The target was a ketosteroid isomerase-like protein.

Target sequence: MISAQKTIEAHLAAIAGRDLEAYAETLHDDVIVVLPNGKTLEGREAVLEFHREWFSELDWTQKMCRIWEKETEGTLVSVYEADYHEGDYHARNLVSLVFTRVGDAWLLLHDQNTRL

Starting binder sequence: FITAEEFVEILEETGLLRELRELFGRYQDAAAERAKRQVQRILRVLEYYGTGTREELQRIIAYLERVVLSAAPPAERERLREAFAAVRRRLAQ

Backbone model:
């Protein structure tokens, strides 16, 4: 069984490296991503389609600083301040990630983005 | 505070979107295509990552102007500057 910590490290590394295949391996089938504008991406296909476009862009950077994390049996919640830049565009977001245990794996179930 | 939808309406009402469509329809060299992608990308980012204050959107308009003017032939630049200025005035209201 891969630990929850190893899964979240792989998830963040996949984003930083723009590695869509590695990113996809960390997703729960029923994953939901809430964008900073409040729109939801529901399910693996919608989430991957959005991230395929995002990872294809080379001019952005995002620094993730963890501010809080709690693991209970079957659940890992981890919260980050994300400092995002693309050209002169700059945004800060709180990113709340919820991973849940599915068999021997930990998979991302919920990704909440809140504009600061 | 201006929503992404309100910002697009400003870009339409001032004529900037029309000017950009005409520019990118007329010029399709590598610089123009790169500028077009950057404009489209920033508009998508505004749609998905948040809304902005009037001050934030002024900075974004300045960025888009730099991107567009760097790709535009000299003959187009004054008209484009005027369209971007109209957006900035609208944002200041």
């Amino acid at each position: 069984m891969i630990s929850a910590q190893k899964t979240i490290e792989a998830h963040l590394a996949a984003i930083a490296g723009r590695d869509l295949e590695a990113y996809a391996e960390t997703l729960h089938d029923d994953v939901i991503v809430v964008l900073p504008n409040g729109k939801t991406l529901e399910g693996r296909e919608a989430v991957l389609e959005f991230h395929r476009e995002w990872f294809s862009e080379l001019d952005w950077t995002q620094k993730m600083c963890r501010i809080w994390e709690k693991e209970t049996e079957g659940t890992l919640v981890s919260v980050y301040e994300a400092d995002y830049h693309e050209g002169d565009y700059h945004a800060r977001n709180l990113v709340s990630l919820v991973f849940t245990r599915v068999g021997d794996a930990w998979l991302l179930l919920h990704d909440q983005n809140t504009r600061l | 505070f201006i929503t992404a939808e309100e910002f697009v309406e400003i870009l339409e009402e001032t004529g900037l979107l029309r000017e950009l469509r005409e520019l990118f329809g007329r010029y399709q060299d590598a610089a123009a295509e790169r500028a077009k992608r950057q404009v489209q990308r920033i508009l998508r980012v505004l749609e998905y990552y948040g809304t902005g204050t009037r001050e934030e959107l002024q900075r974004i308009i300045a960025y888009l102007e730099r991107v567009v003017l760097s790709a535009a032939p000299p003959a187009e630049r004054e008209r484009l500057r005027e369209a971007f200025a109209a957006v900035r005035r609208r944002l200041a209201q």

Structures and outcomes alike were computed rather than measured, with each effect drawn from a comparison of predicted interfaces.

## Round 1: E56F

E56F was predicted to weaken binding. In helix 4 of the starting binder, E56 formed a salt bridge with target R115. Phenylalanine cannot supply that negative charge, a likely reason for the loss, although the variant could not be placed reliably on the target.

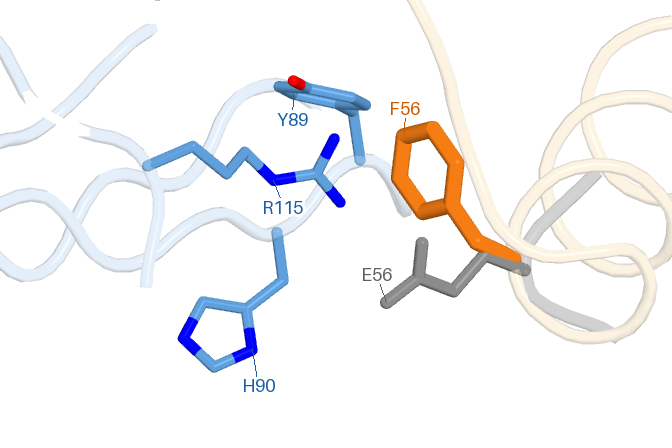
E56F laid onto the earlier pose, with the old side chain gray, the new one orange and target Y89, H90 and R115 blue. Dashes in these pictures mark polar contacts in a single prediction; the text counts only contacts that most of the models share.

## Round 2: Y63E

With Y63E, computed binding went down. The tyrosine, in helix 4, had rested against target loop residues G87 and D88. The new pose was uncertain, but trading a broad ring for an acid beside D88 may have replaced packing with repulsion.

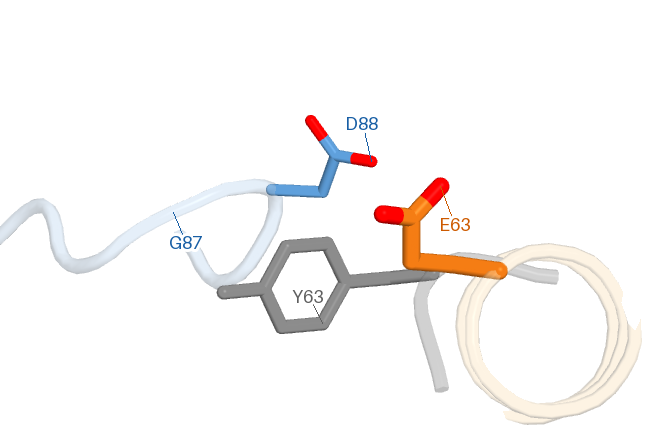
Y63E beside target G87 and D88.

## Round 3: Y49E

Y49E was computed to be unfavorable. Binder Y49, in helix 3, had lain against target P36, as aromatic rings often do with proline. No dependable pose emerged for glutamate, whose charge may have been costly to shield from water here.

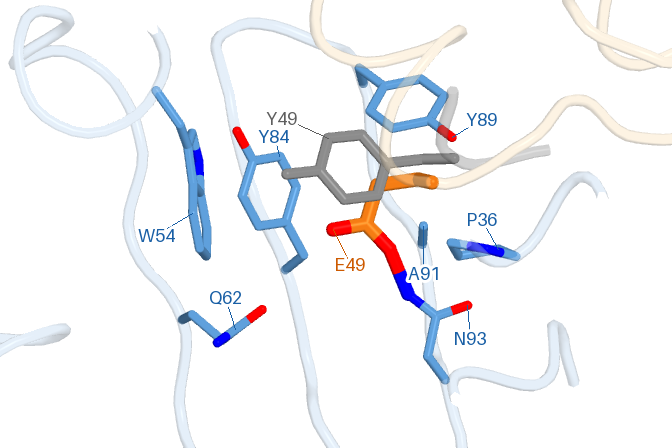
Y49E among target residues including P36, Y89 and N93.

## Round 4: Y48R and A83V

Together, Y48R and A83V were disfavored by the calculation. Binder Y48, in helix 3, had packed against target L35 and F50 and shared a backbone-to-backbone hydrogen bond with N37. Binder A83, in helix 5, had no consistent contact. Losing the ring from a hydrophobic patch seemed the likelier cause, but the pose was unresolved and neither change was tested alone.

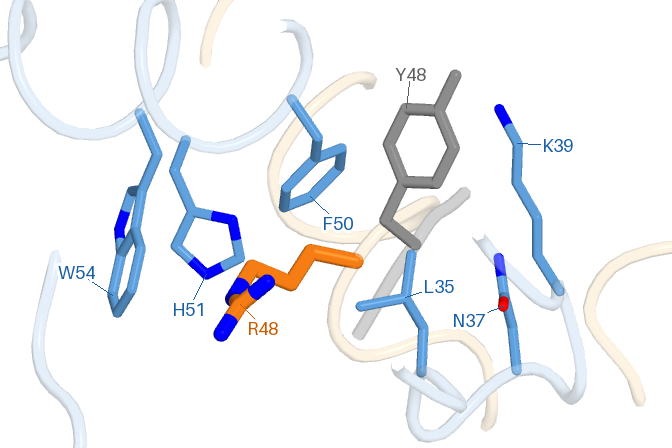
Y48R near target L35, N37 and F50.

## Round 5: Y49R and Y63R

The pair Y49R and Y63R was predicted to be deleterious. Flexible, charged side chains replaced the rings that had met target P36 and the G87–D88 loop, respectively. Lost packing at either site could have mattered, and there was no trustworthy pose to distinguish them.

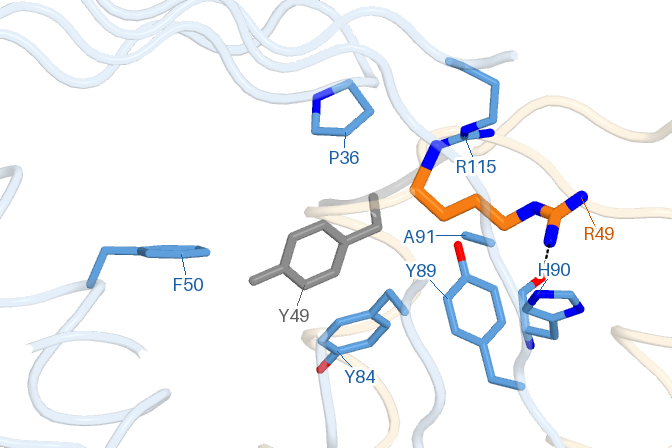
Y49R with target P36, Y89 and R115 among its neighbors.

## Round 6: Y49Q

Y49Q was predicted to strengthen binding, and this variant replaced the starting design as the incumbent. Glutamine kept the contact with target P36 and added packing against Y89. It resembles the glutamate of round 3 in size, but is neutral and can donate hydrogen bonds. The comparison suggested that this site welcomed polarity without a negative charge, and did not need a ring.

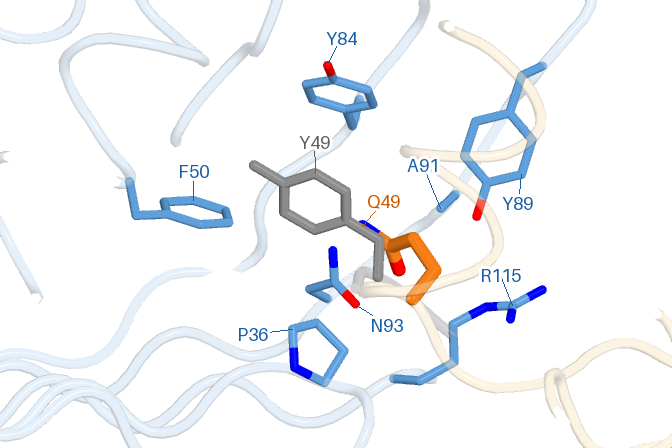
Y49Q near target P36, Y89, N93 and R115.

## Round 7: R41Y and Y48H

When R41Y and Y48H were combined, computed binding went down sharply. Binder R41, in helix 3, had packed against target E57 and E86, with a salt bridge to E86 and a hydrogen bond to Y84. Tyrosine lacks the charge that suited those acids, while histidine at binder position 48 offers less hydrophobic surface to target F50. Either loss could have contributed, and the variant's placement was uncertain.

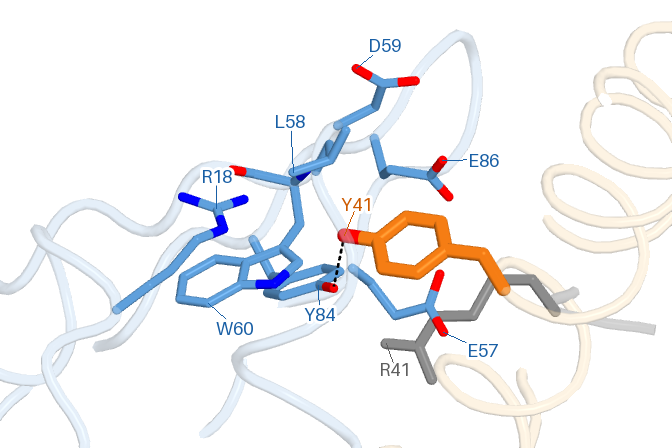
R41Y near target E57, Y84 and E86.

## Round 8: R44K and Y48K

R44K with Y48K was computed to be strongly unfavorable. In helix 3, binder R44 had formed a salt bridge with target E53, and binder Y48 had leaned on target F50. Lysine preserves the charge at 44 but removes the ring at 48, making the latter the stronger suspect. Without a reliable pose or separate tests, that remained an inference.

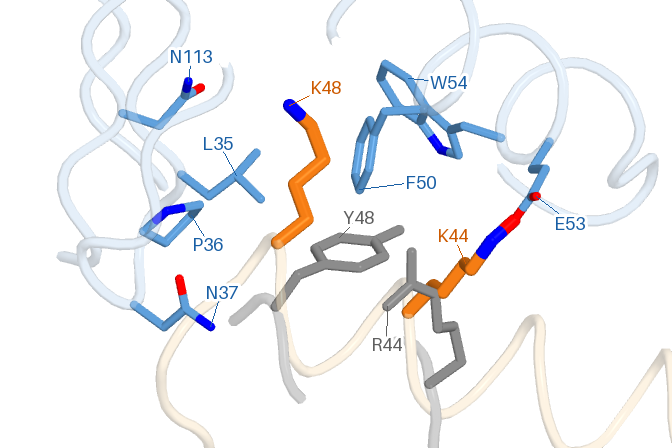
Y48K and R44K near target N37, F50 and E53.

## Round 9: L43F and R59G

L43F and R59G were jointly favored by the calculation, and both entered the incumbent. Binder position 43, in helix 3, had no persistent target contact before or after. In helix 4, R59 had none either, while its replacement only grazed target D88 and Y89.

Elsewhere, binder I42 gained packing against target E86 and Y89, and binder Q49 against target R115, while binder L46 left target Y89. Removing a bulky side chain may have let the helices settle differently, but this round could not divide the credit.

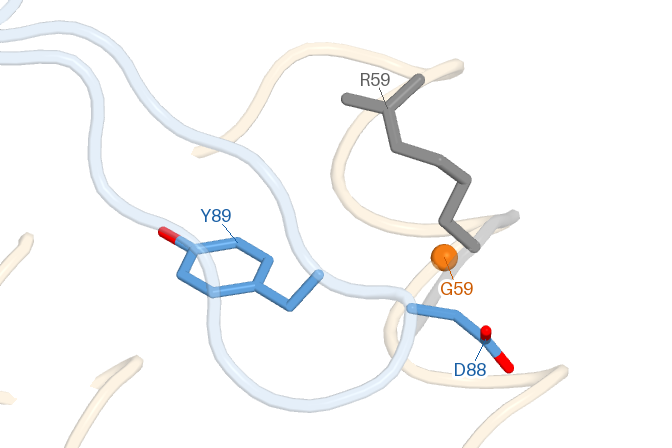
R59G near target D88 and Y89, with the old binder laid onto the new pose.

## Round 10: Y63D

Y63D was predicted to weaken binding greatly. In the incumbent, Y63 lay against target G87, and its backbone hydrogen-bonded to D88. The variant had no well-defined pose. As in round 2, an acid probably made a poor substitute for a ring facing this acidic loop.

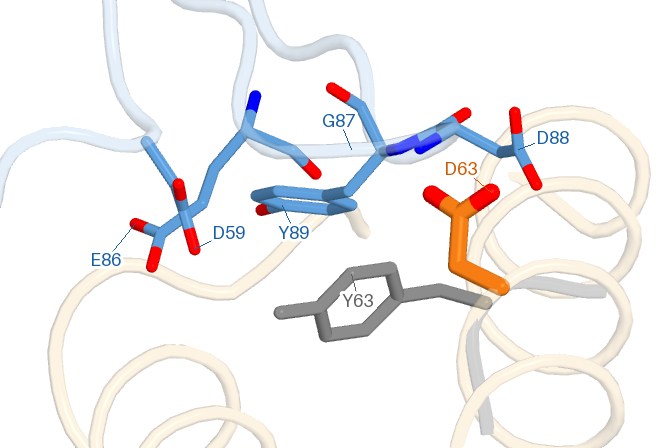
Y63D laid onto the earlier pose, near target E86, G87 and D88.

## Round 11: E47R and I60M

The combination of E47R and I60M was strongly disfavored by the calculation. Binder E47, in helix 3, had hydrogen-bonded through its backbone to target N37, and binder I60, in helix 4, had packed against target Y89. Arginine might have repelled nearby target K39, or flexible methionine might have fitted less snugly. An uncertain pose left both possibilities open.

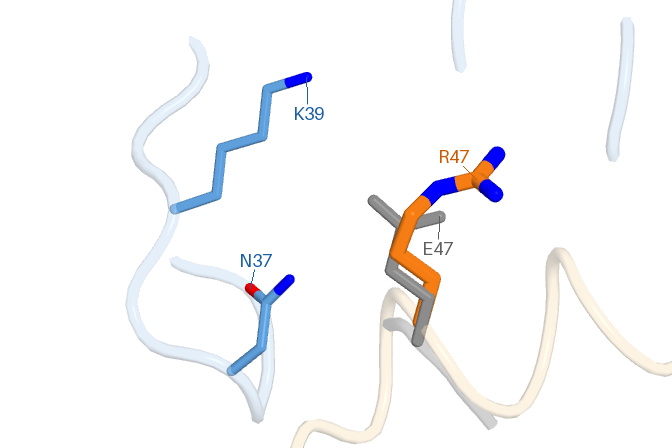
E47R beside target N37 and K39.

## Round 12: Y63R

On its own, Y63R was predicted to be highly deleterious. A hydrogen bond to the backbone of target E86 replaced the tyrosine's contacts with G87 and D88. Binder I42 also lost its packing against target E86 and Y89, as did binder Q49 against target R115. A complementary charge apparently could not make up for the ring's fit.

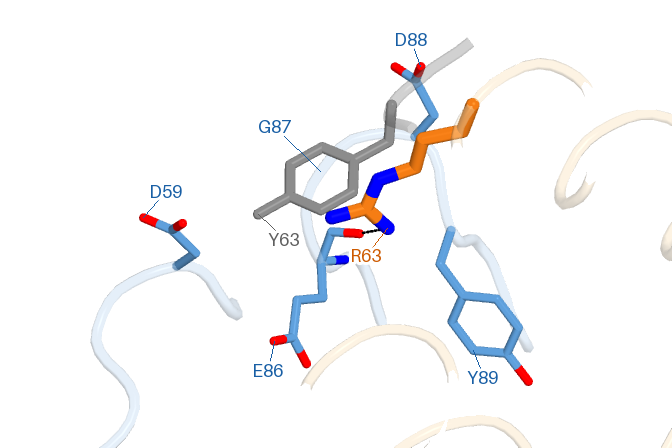
Y63R beside target E86, G87 and D88.

## Round 13: F1R

With F1R, computed binding went up, and the change was kept. Phenylalanine in the binder's N-terminal loop had rested on target R115 and L116. Arginine instead hydrogen-bonded to the L116 backbone, a gain that seemingly outweighed placing a positive charge close to R115.

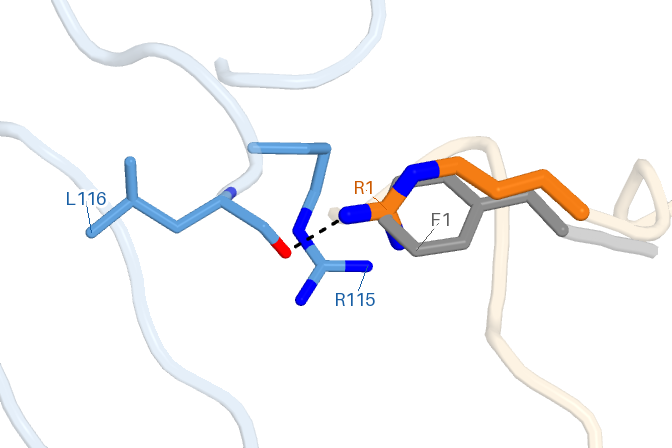
F1R beside target R115 and L116.

## Round 14: R1M

R1M was computed to be very unfavorable. Methionine removed the like-charge pairing with target R115, but its side chain cannot donate a hydrogen bond to the L116 backbone. Although the pose was unreliable, the result fitted the idea that this bond was worth more than a hydrophobic side chain here.

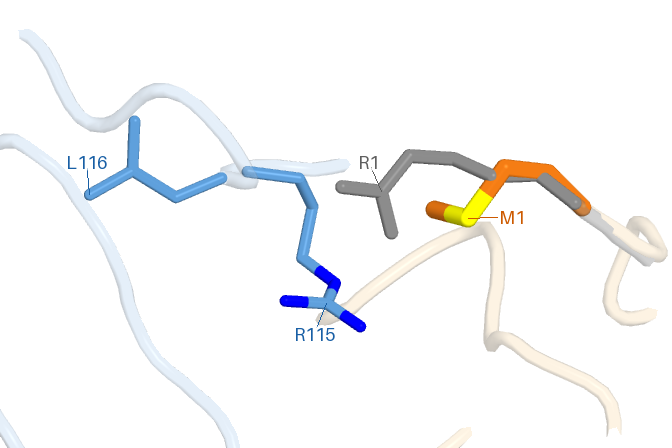
R1M beside target R115 and L116.

## Round 15: G59R

The reversion G59R was predicted to weaken binding substantially. Glycine had brushed target D88 and Y89, whereas arginine found no lasting partner. The backbones of binder Q49 and G50 gained hydrogen bonds to target R115, but binder I42, Q49 and E56 lost packing against target E86, R115 and A91, respectively. Because binder F43 remained, this round isolated the value of glycine, which perhaps allowed a closer fit.

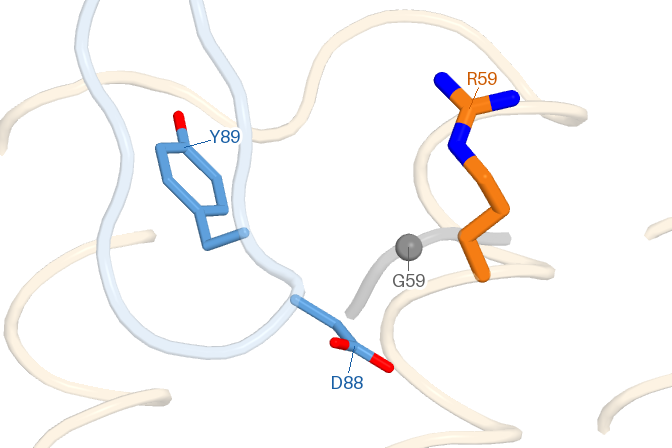
G59R near target D88 and Y89.

## Round 16: V45K

After V45K, computed binding went down steeply. Valine, in helix 3, had nestled against target Y84 and Y89. Lysine kept the Y84 contact and hydrogen-bonded to it, but lost Y89. Binder R41 gained a salt bridge with target E57 while losing its Y84 hydrogen bond and E86 packing. Despite the new contacts, a long, charged side chain seemed to disrupt a site suited to a compact hydrophobic one.

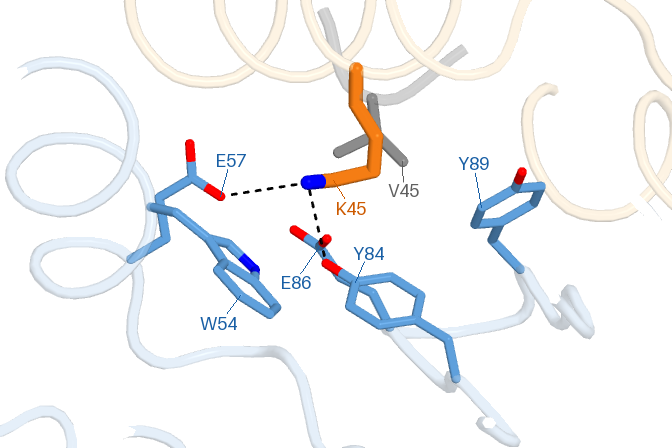
V45K among target residues including Y84, E86 and Y89.

## Round 17: I61L

I61L was predicted to be beneficial and joined the incumbent. Neither residue at this helix 4 position touched the target consistently. Binder R44 gained packing against target E53, and binder Y63 gained a hydrogen bond to target D59 and packing against E86, while binder R41 and I42 gave up some packing. An internal adjustment of the helices was plausible, but the contacts did not clearly explain the gain.

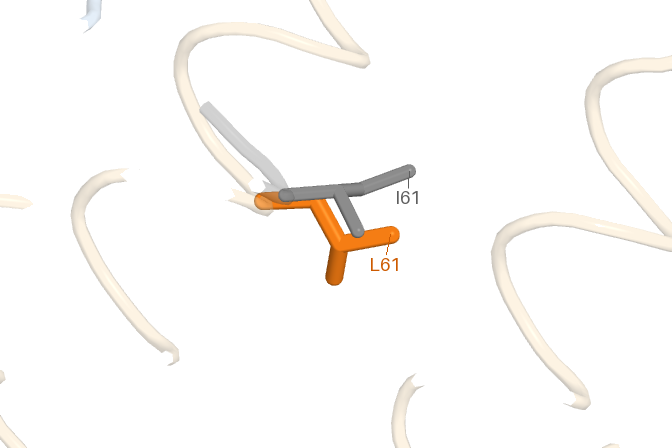
I61L, with no target residue close enough to be drawn.

## Round 18: E47Q

E47Q was predicted to be roughly neutral, so the incumbent kept E47. Glutamine preserved the backbone hydrogen bond to target N37 and lost the salt bridge with K39. That bridge apparently contributed little, as often happens when water competes for the charges.

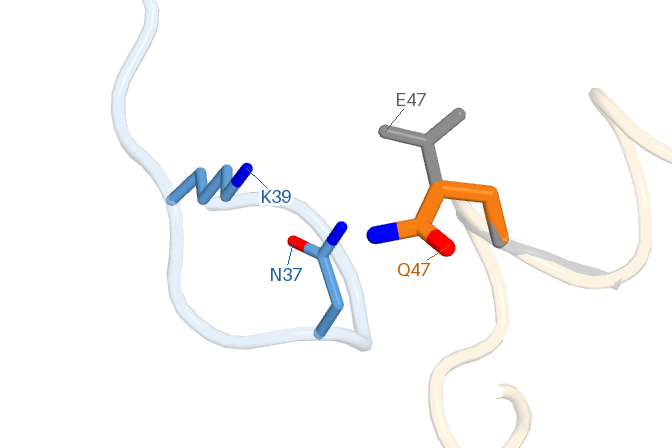
E47Q beside target N37 and K39.

## Round 19: T51E and G52A

T51E and G52A together were computed to be strongly unfavorable. In the binder loop after helix 3, the T51 backbone had hydrogen-bonded to target R115, which binder G52 lightly touched. Glutamate made only glancing contact, and alanine had no steady partner. Binder R41 and I42 regained packing, but binder Q49 lost its packing against target Y89 and its hydrogen bond to N93. Either change may have distorted the loop.

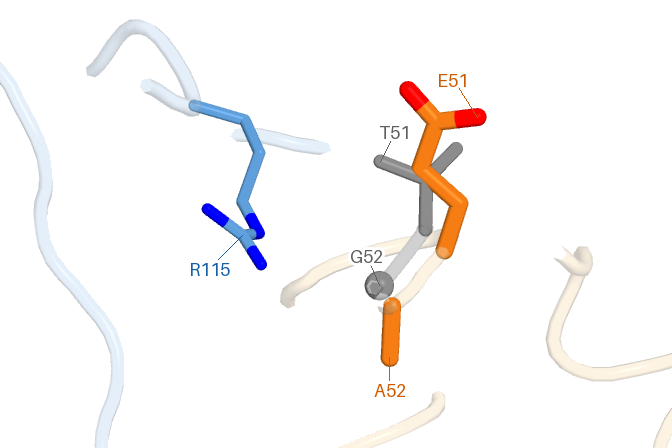
T51E and G52A near target R115.

## The final design and what the predictions favor

The best design came from round 17. It carried F1R, L43F, Y49Q, R59G and I61L, had a confidently modelled interface, and was predicted to bind far better than the start.

Final binder sequence: RITAEEFVEILEETGLLRELRELFGRYQDAAAERAKRQVQRIFRVLEYQGTGTREELQGILAYLERVVLSAAPPAERERLREAFAAVRRRLAQ

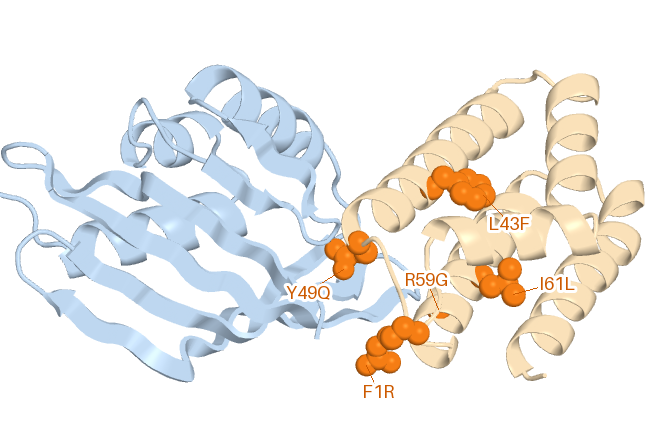
The final complex, with the target pale blue, the binder pale orange and side chains that differ from the start as orange spheres.

Binder helices 3 and 4 carried most of the modelled interface. On helix 3, the predictions favored positive side chains at 41 and 44 facing target E86 and E53, and a tyrosine at 48 against target F50, though these positions were changed only in pairs. They also favored a compact hydrophobic residue at 45 against target Y89, and a neutral amide at 49, which finally hydrogen-bonded to target Y89, N93 and R115.

On helix 4, they favored an acid at 56 for target R115, glycine at 59, leucine at 61 away from the interface, and tyrosine at 63 against target E86, G87 and D88. Binder I60 and R66 added packing with target Y89 and a salt bridge with D88, respectively. At binder position 1, they favored an arginine able to reach the backbone of target L116.

The predictions argued against charge at binder positions 45 and 63, an acid at 49, arginine at 59, and replacing T51 and G52 together. Around the target's acidic loop especially, they favored preserving a close fit over adding an opposite charge.